# Mutating a minibinder against a carboxymuconolactone decarboxylase-like protein

The target is a carboxymuconolactone decarboxylase-like domain-containing protein from Actinomycetes.

Target sequence: MTSRRPMSATTSEGCQMNGTNDGEATPPPTVSRRDRGIAAYARIFALPEQEVPAAFAELVGPEFAEEALQAAGGAGWWHPALTARDRSIAIITALACQGVADKRLRTHVRLGMRHGLDQDALTALAALLAGYIGYPRASITMETIKDEYAHTDRTEP

Starting binder sequence: MSKALRKFLKRKFKRMERELKARQQREVDAVAAKLIAASGSGELTEEGEEILWVLKWYQSREIYALNDLAFDTLNAN

This is the structural model for those sequences.
Amino acid sequence: MTSRRPMSATTSEGCQMNGTNDGEATPPPTVSRRDRGIAAYARIFALPEQEVPAAFAELVGPEFAEEALQAAGGAGWWHPALTARDRSIAIITALACQGVADKRLRTHVRLGMRHGLDQDALTALAALLAGYIGYPRASITMETIKDEYAHTDRTEP
Amino acid sequence: MSKALRKFLKRKFKRMERELKARQQREVDAVAAKLIAASGSGELTEEGEEILWVLKWYQSREIYALNDLAFDTLNAN
């Protein structure tokens, strides 16, 4: 049997619905699908959430940006069955397969590092991918990994 | 930072993340139980499922914050 959501019988007796039982935690505020998408793109763009809609619309136009925000609010970015690390692996793989070498690849390598992919893990990923996408594209990915690691390693002389 | 200190901090942050996820799971279980009781049916309603999605979304942001703290600490001067 597979469960995608935790379950348990209720133990509340006259308790109100909340996220914790003691200390009077309030239920989390509702958040729209769009606002969840804004949060995802805020990480991608490294911008405050409030700035994301305008910045995205400037980049790709308001109609495309709105569709992308709604999509990013859904299960692809937020389904609990995948960790942030898992999603970063999947995204880096997809970009590598397309031969992407611009700031989109750099962004997701950097986010992958924040999500727990150290240099050894990212190197292993590029090596694995070489067998499936060939060395020219895998080398682009590997070069990007080395560059982003060098940018973030400020503790070594 | 020394290799020994870096290794120690990596283990500490891994433990912190494990403990955070355990607390998050208990929170999900508690909220789910209350939602099921409130439904009167023994099952989550569609509204109850959405509330849990929102809770898990906020929990993801807590994980991001810990990931950022760990990354920034391990890469600080």
């Amino acid at each position: 049997m597979t469960s995608r959501r935790p379950m348990s019988a209720t133990t509340s007796e006259g308790c109100q619905m909340n996220g914790t039982n003691d200390g009077e935690a309030t239920p989390p505020p509702t958040v729209s699908r769009r606002d969840r998408g804004i949060a995802a793109y805020a990480r991608i763009f490294a911008l405050p959430e409030q700035e994301v809609p305008a910045a995205f619309a400037e980049l790709v136009g308001p109609e495309f940006a709105e569709e992308a925000l709604q999509a990013a609010g859904g299960a692809g970015w937020w389904h609990p069955a995948l960790t942030a690390r898992d999603r970063s692996i999947a995204i880096i793989t997809a970009l590598a397969c397309q031969g992407v070498a611009d700031k989109r690849l750099r962004t997701h390598v950097r986010l992958g590092m924040r999500h727990g992919l150290d240099q050894d893990a990212l190197t292993a990923l590029a090596a694995l991918l070489a067998g499936y996408i060939g060395y020219p594209r895998a080398s682009i990915t590997m070069e990007t990994i080395k560059d982003e690691y060098a940018h973030t390693d400020r503790t070594e002389p | 930072m020394s290799k020994a200190l870096r290794k120690f901090l990596k283990r500490k942050f891994k433990r912190m993340e494990r403990e955070l996820k355990a607390r998050q799971q208990r929170e999900v279980d508690a909220v789910a139980a209350k939602l099921i009781a409130a439904s009167g049916s023994g099952e989550l309603t569609e509204e109850g499922e959405e509330i849990l999605w929102v809770l898990k979304w906020y929990q993801s942001r807590e994980i991001y914050a810990l990931n950022d703290l760990a990354f920034d600490t391990l890469n600080a001067n």

All structures and changes in binding described here are computed predictions, not measurements.

Round 1. The starting design, the first incumbent, receives K34Y and V54K and becomes a poorer predicted binder. Binder K34, in helix 1, has no lasting contact with the target, while V54, in helix 2, rests against target loop residue P28. A charged lysine may suit that proline less well than valine does, but the variant cannot be placed reliably on the target, so its contacts offer no explanation. Neither mutation is kept.

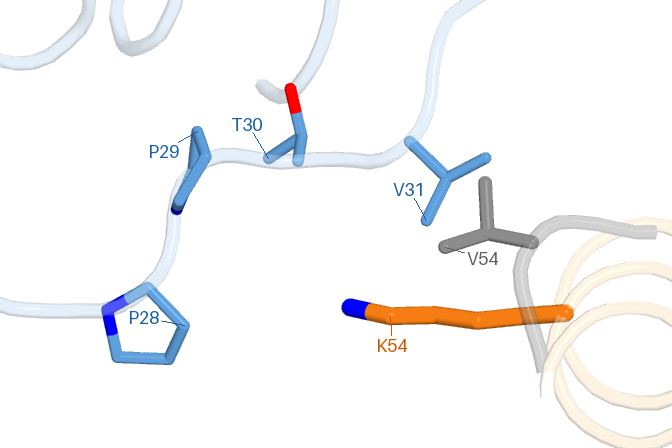
V54K beside target P28, P29, T30 and V31, with the old side chain in gray, the new one in orange and target residues in blue. Only one of the repeated predictions is pictured each time, with dashes for its possible hydrogen bonds; the description keeps to bonds found in a majority of the models.

Round 2. N67M, in binder helix 2, is predicted to improve binding. The asparagine only grazes target R114 and H115, whereas methionine lies against A84 and H115, and the binder settles into a different position. A longer, flexible, nonpolar side chain probably fits the alanine methyl group and histidine ring better than a short polar amide does. The M67 variant becomes the incumbent.

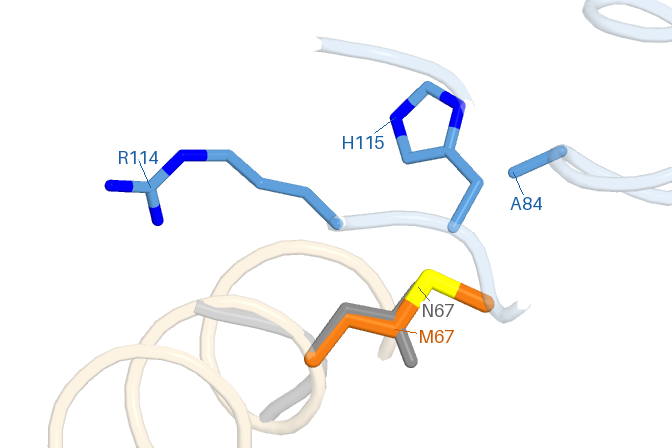
N67M with target A84, R114 and H115.

Round 3. With V54N and K56Q, both in helix 2, the design ranks higher. In place of valine's nonpolar contact with target P28, asparagine hydrogen-bonds to the backbone of P28, P29 and V31 and touches T30. Loops often leave backbone groups free, and an amide can both donate and accept hydrogen bonds. Binder position 56 meets target P80 before and after. The new bonds are a plausible source of the gain, though the mutations are not tested separately. Both are carried forward.

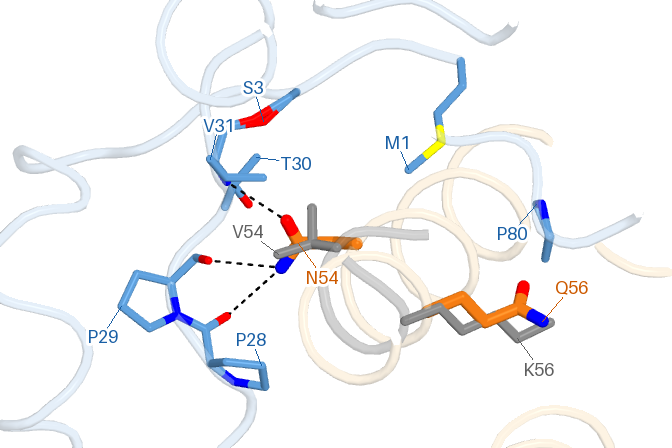
V54N and K56Q with target P28, P29, T30, V31 and P80.

Round 4. The pair W53L and Q56L is predicted to impair binding. Binder W53 spreads across target R36, A75, W78, H79 and P80, but the smaller leucine holds no consistent contact. L56 still meets target P80, while farther along the helix binder F71 leaves target T152. Loss of the broad aromatic surface at position 53 is the likelier cause, although Q56L may contribute. The incumbent stands.

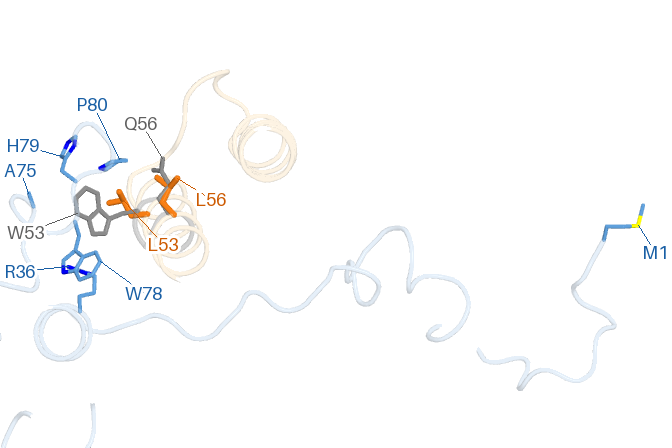
W53L and Q56L with target R36, A75, W78, H79 and P80.

Round 5. R61Q, in helix 2, leaves the ranking about the same. Arginine forms a salt bridge with target E49, whereas neutral glutamine only brushes target A39. Binder F71 and N75 also lose touch with target T152. The salt bridge appears to add little, as can happen when a charge pair competes with water. The incumbent retains R61.

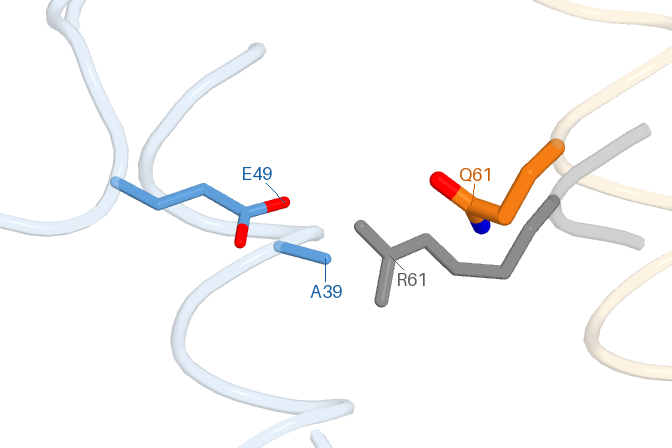
R61Q with target A39 and E49.

Round 6. At the binder's C-terminus, N77E makes no appreciable difference to predicted binding. This loop residue skims target T155 and E156 as asparagine, and just T155 as glutamate. The contacts of binder F71 and N75 with target T152 again disappear at no evident cost, suggesting that this edge of the interface contributes little. The mutation is not adopted.

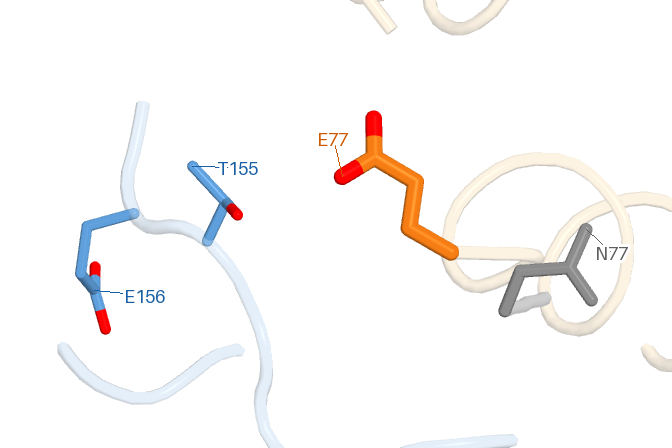
N77E near target T155 and E156.

Round 7. W57I gives a poorer predicted binder. The tryptophan projects from helix 2 toward target V31, R36 and W78; isoleucine reaches R36 and W78 but not V31. As the binder moves, its N54 also loses contact with target T30 and its hydrogen bonds to the P29 and V31 backbone. An aromatic ring at position 57 may both fill this space and keep N54 aligned with the target loop. The incumbent is unchanged.

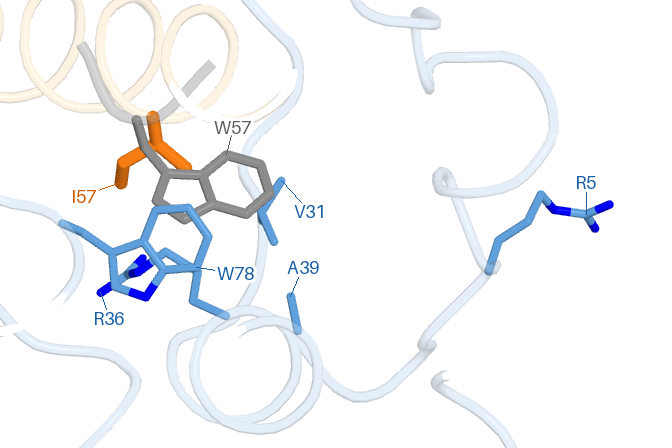
W57I with target V31, R36, A39 and W78.

Round 8. Together, W53F and W57Y make a better predicted binder. F53 keeps target R36, A75 and W78 while giving up H79 and P80. Y57 keeps target V31, R36 and W78 and adds A39. Elsewhere, binder Y58 gains target V31 and binder F71 loses target T152. Smaller rings may let helix 2 seat more comfortably while still presenting flat faces to the target's arginine and tryptophan, but the gain cannot be assigned to either mutation alone. Both enter the incumbent.

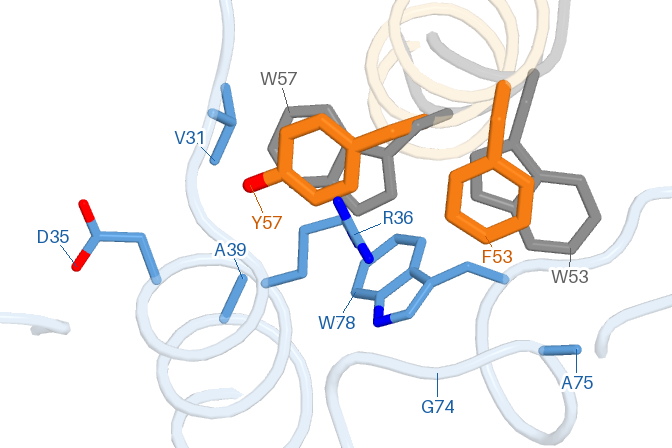
W53F and W57Y with target V31, R36, A39, A75 and W78.

Round 9. The Y64W variant ranks about level with the incumbent. Tyrosine at this helix 2 position contacts target R43, W78, A84 and H115 and hydrogen-bonds to R87. Tryptophan retains R43 and W78 but trades the rest for target A39 and W77. The gains and losses seem to balance, so the site apparently accommodates either ring. Y64 stays.

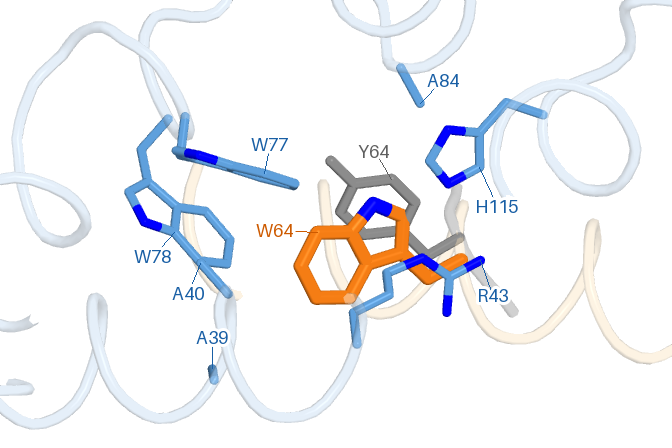
Y64W with target A39, R43, W77, W78, A84 and H115.

Round 10. Combining K34L with Y58A produces a design that ranks lower. Binder position 34 has no stable target partner with either residue. In helix 2, Y58 lies against target P28 and V31 and hydrogen-bonds to the P29 backbone, all of which alanine forfeits. Binder N54 gains a hydrogen bond to target R36 but loses its P29 bond and T30 contact. A looser hold on the target loop probably explains the decline, though Y58A is not tested alone. Both mutations are dropped.

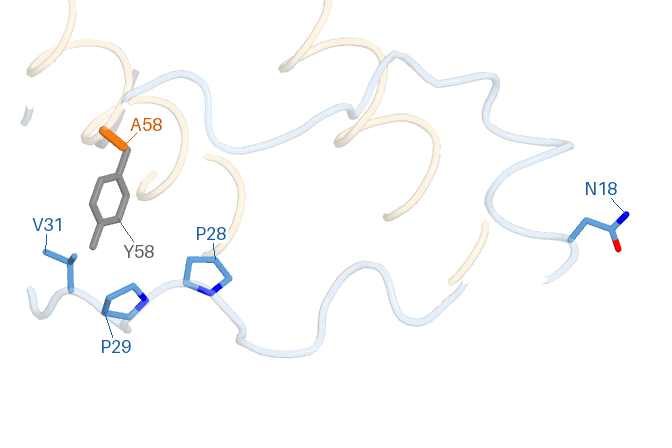
Y58A with target N18, P28, P29 and V31.

Round 11. S60D and M67R, both in helix 2, are together predicted to impair binding severely. Aspartate keeps serine's contact with target W78 and adds a salt bridge to R87. Arginine leaves target A84, stays against H115 and hydrogen-bonds to the R114 and H115 backbone. The repositioned binder also gains a salt bridge from its E50 to target R36, but its Y64 loses target W78 and its N54 loses the P29 bond. With so much gained, the contacts do not readily explain the large decline; the cost of partly burying new charges is one possibility. Neither mutation is retained.

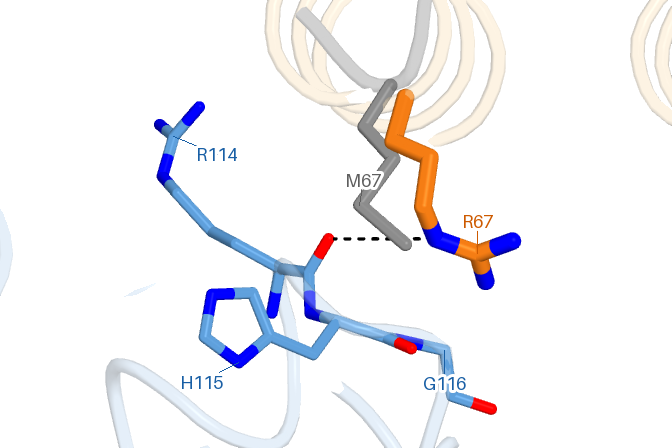
M67R with target R114, H115 and G116, the old binder superimposed on the new pose.

Round 12. With Q56A and Y57F, predicted binding is essentially unchanged. Alanine still reaches target P80, and phenylalanine meets the same target residues as tyrosine: V31, R36, A39 and W78. Binder F53 picks up target H79. Unless the mutations offset each other, neither the amide at position 56 nor the hydroxyl at 57 matters much. The incumbent keeps Q56 and Y57.

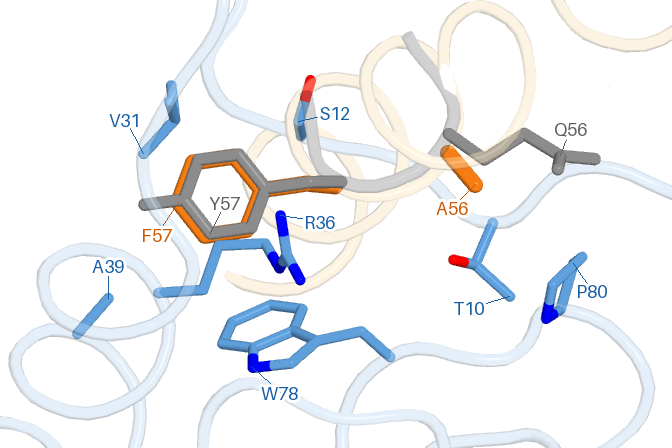
Q56A and Y57F with target V31, R36, A39, W78 and P80.

Round 13. D68Q yields a far poorer predicted binder. From helix 2, the aspartate forms salt bridges with target R43 and R114, whereas glutamine makes only glancing contact with R114. Binder F53 also slips away from target A75. Glutamine is polar but longer and uncharged, so this single mutation points to a strong preference for negative charge between these arginines. D68 remains.

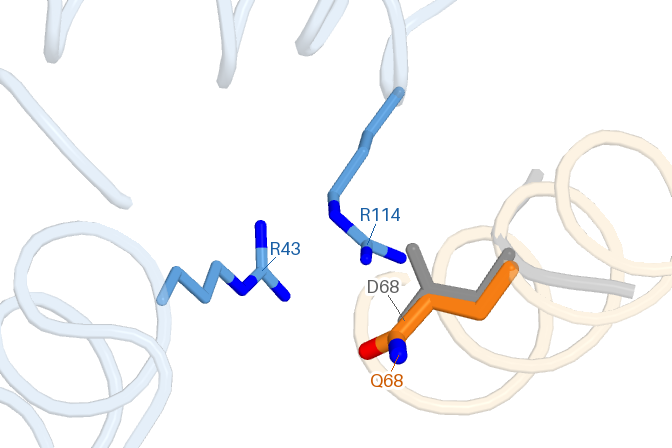
D68Q with target R43 and R114.

Round 14. N77D ranks about the same as the incumbent. The binder's terminal asparagine has no persistent target contact in the incumbent, and aspartate merely grazes target T155. As with glutamate in round 6, the added charge finds no positive partner, which probably explains the lack of effect. The mutation is set aside.

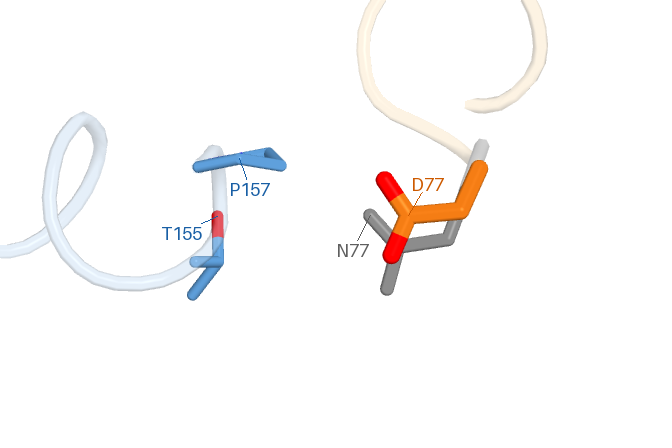
N77D near target T155 and P157, the old binder superimposed on the new pose.

Round 15. D72E, late in helix 2, is predicted neither to improve nor to impair binding noticeably. Both acids form a salt bridge with target R114. The flexible arginine and some movement of the binder presumably absorb the extra methylene group while preserving the charge pair. The incumbent keeps D72.

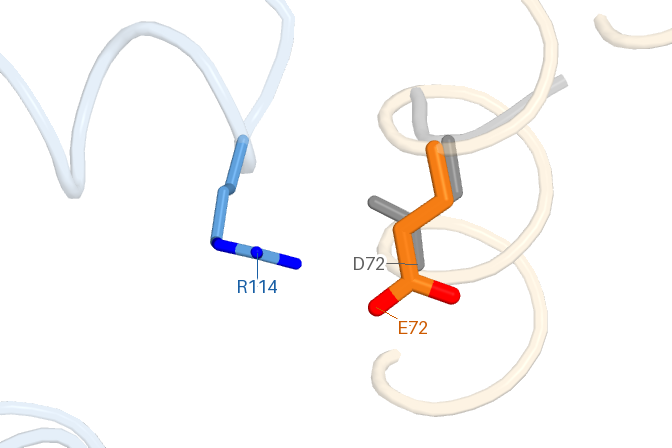
D72E with target R114.

Round 16. F53W and M67N restore two starting residues, and the variant ranks lower. Tryptophan keeps target A75 and W78 but exchanges R36 for H79. Asparagine gives up methionine's close fit against target A84 and H115, only brushing R114 and H115, and binder Y58 loses target V31. The result agrees with the preference for methionine in round 2, but does not reveal how much F53W contributes. The incumbent holds.

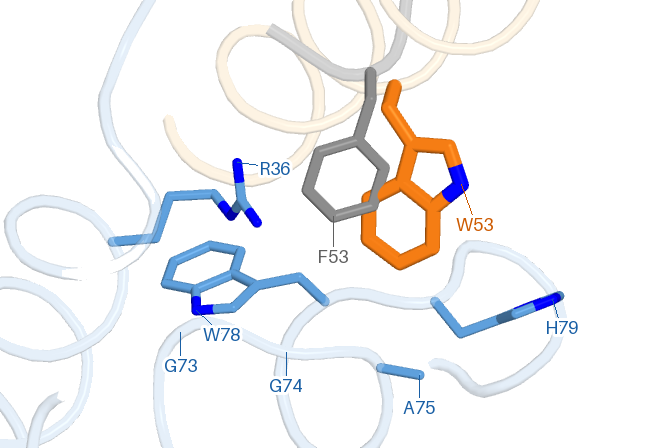
F53W with target R36, A75, W78 and H79.

Round 17. A variant carrying F71L and N77Y is a poorer predicted binder. F71, toward the end of helix 2, covers target M113 and R114, while leucine reaches only R114. Binder position 77 stays free of lasting contact with either side chain. Methionine often associates favorably with aromatic rings, so the lost M113 contact is the more plausible cause, though the pair leaves this unproven. Neither mutation goes forward.

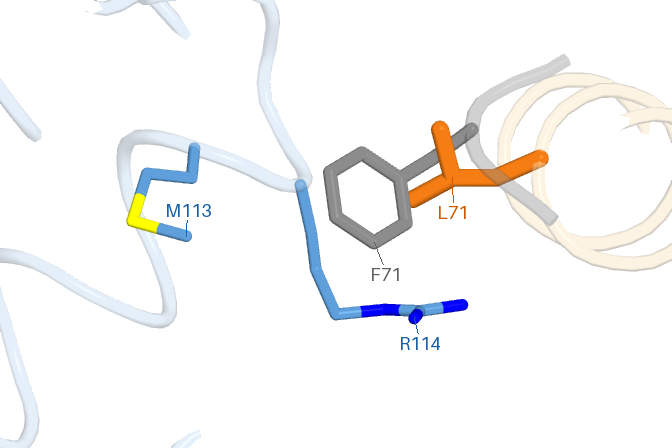
F71L with target M113 and R114.

Round 18. When D68A is paired with F71Y, the design ranks far lower. Tyrosine preserves the ring's contacts with target M113 and R114, but alanine cannot form the salt bridges to R43 and R114. The disturbance extends along the helix: binder Y64 loses target W78 and A84, and binder F53 loses target A75. In light of round 13, the missing carboxylate is probably the main cause, although an effect of F71Y cannot be excluded. Both mutations are discarded.

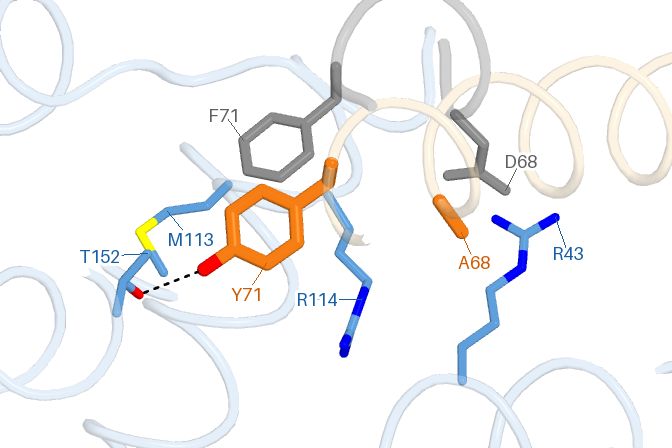
D68A and F71Y with target R43, M113, R114 and T152.

Round 19. L55I, in helix 2, has little effect on the ranking. Leucine lightly touches target N18, while isoleucine rests against target P28. Binder F71 regains target T152 as binder Y58 loses target V31. These small exchanges of contact appear to cancel, and the incumbent keeps L55.

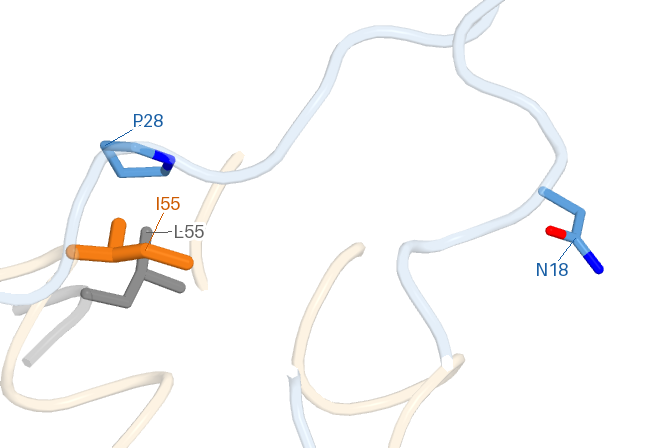
L55I with target N18 and P28.

The best design overall is the incumbent from round 8, carrying W53F, V54N, K56Q, W57Y and N67M. It ranks far higher than the start, and its interface is predicted with confidence.

Final binder sequence: MSKALRKFLKRKFKRMERELKARQQREVDAVAAKLIAASGSGELTEEGEEILFNLQYYQSREIYALMDLAFDTLNAN

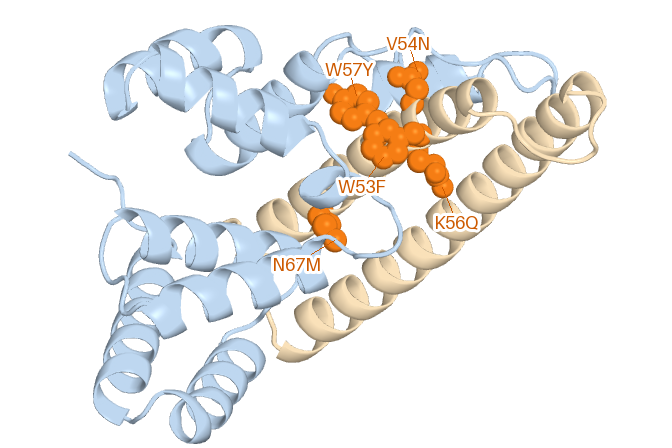
The whole final complex, with the target in pale blue, the binder in pale orange and side chains that differ from the start as orange spheres.

Against this target, the predictions favor an interface carried by binder helix 2. The clearest preference is for aspartate at binder position 68, between target R43 and R114. Nearby, they favor methionine at 67 against target A84 and H115, and probably an aromatic ring at 71 against target M113. Either aspartate or glutamate at 72 can pair with target R114.

Around target W78, the predictions favor aromatic side chains at binder positions 53, 57 and 64. Phenylalanine at 53 with tyrosine at 57 ranks above a pair of tryptophans, while phenylalanine at 57 and tryptophan at 64 appear tolerated. The target loop from P28 to V31 seems best served by side chains that hydrogen-bond to its backbone, here binder N54 and Y58. Binder positions 55, 56, 61 and 77 look more permissive, at least for the residues tried.

The changes to avoid, by these predictions, are above all removing the charge at binder position 68 and introducing aspartate at 60 together with arginine at 67. Variants that replace the rings at 53, 57, 58 or 71 with aliphatic side chains also rank lower, though only position 57 is tested alone. Extra salt bridges do not by themselves make a better predicted binder: their value appears to depend on where the charges sit and which contacts they displace.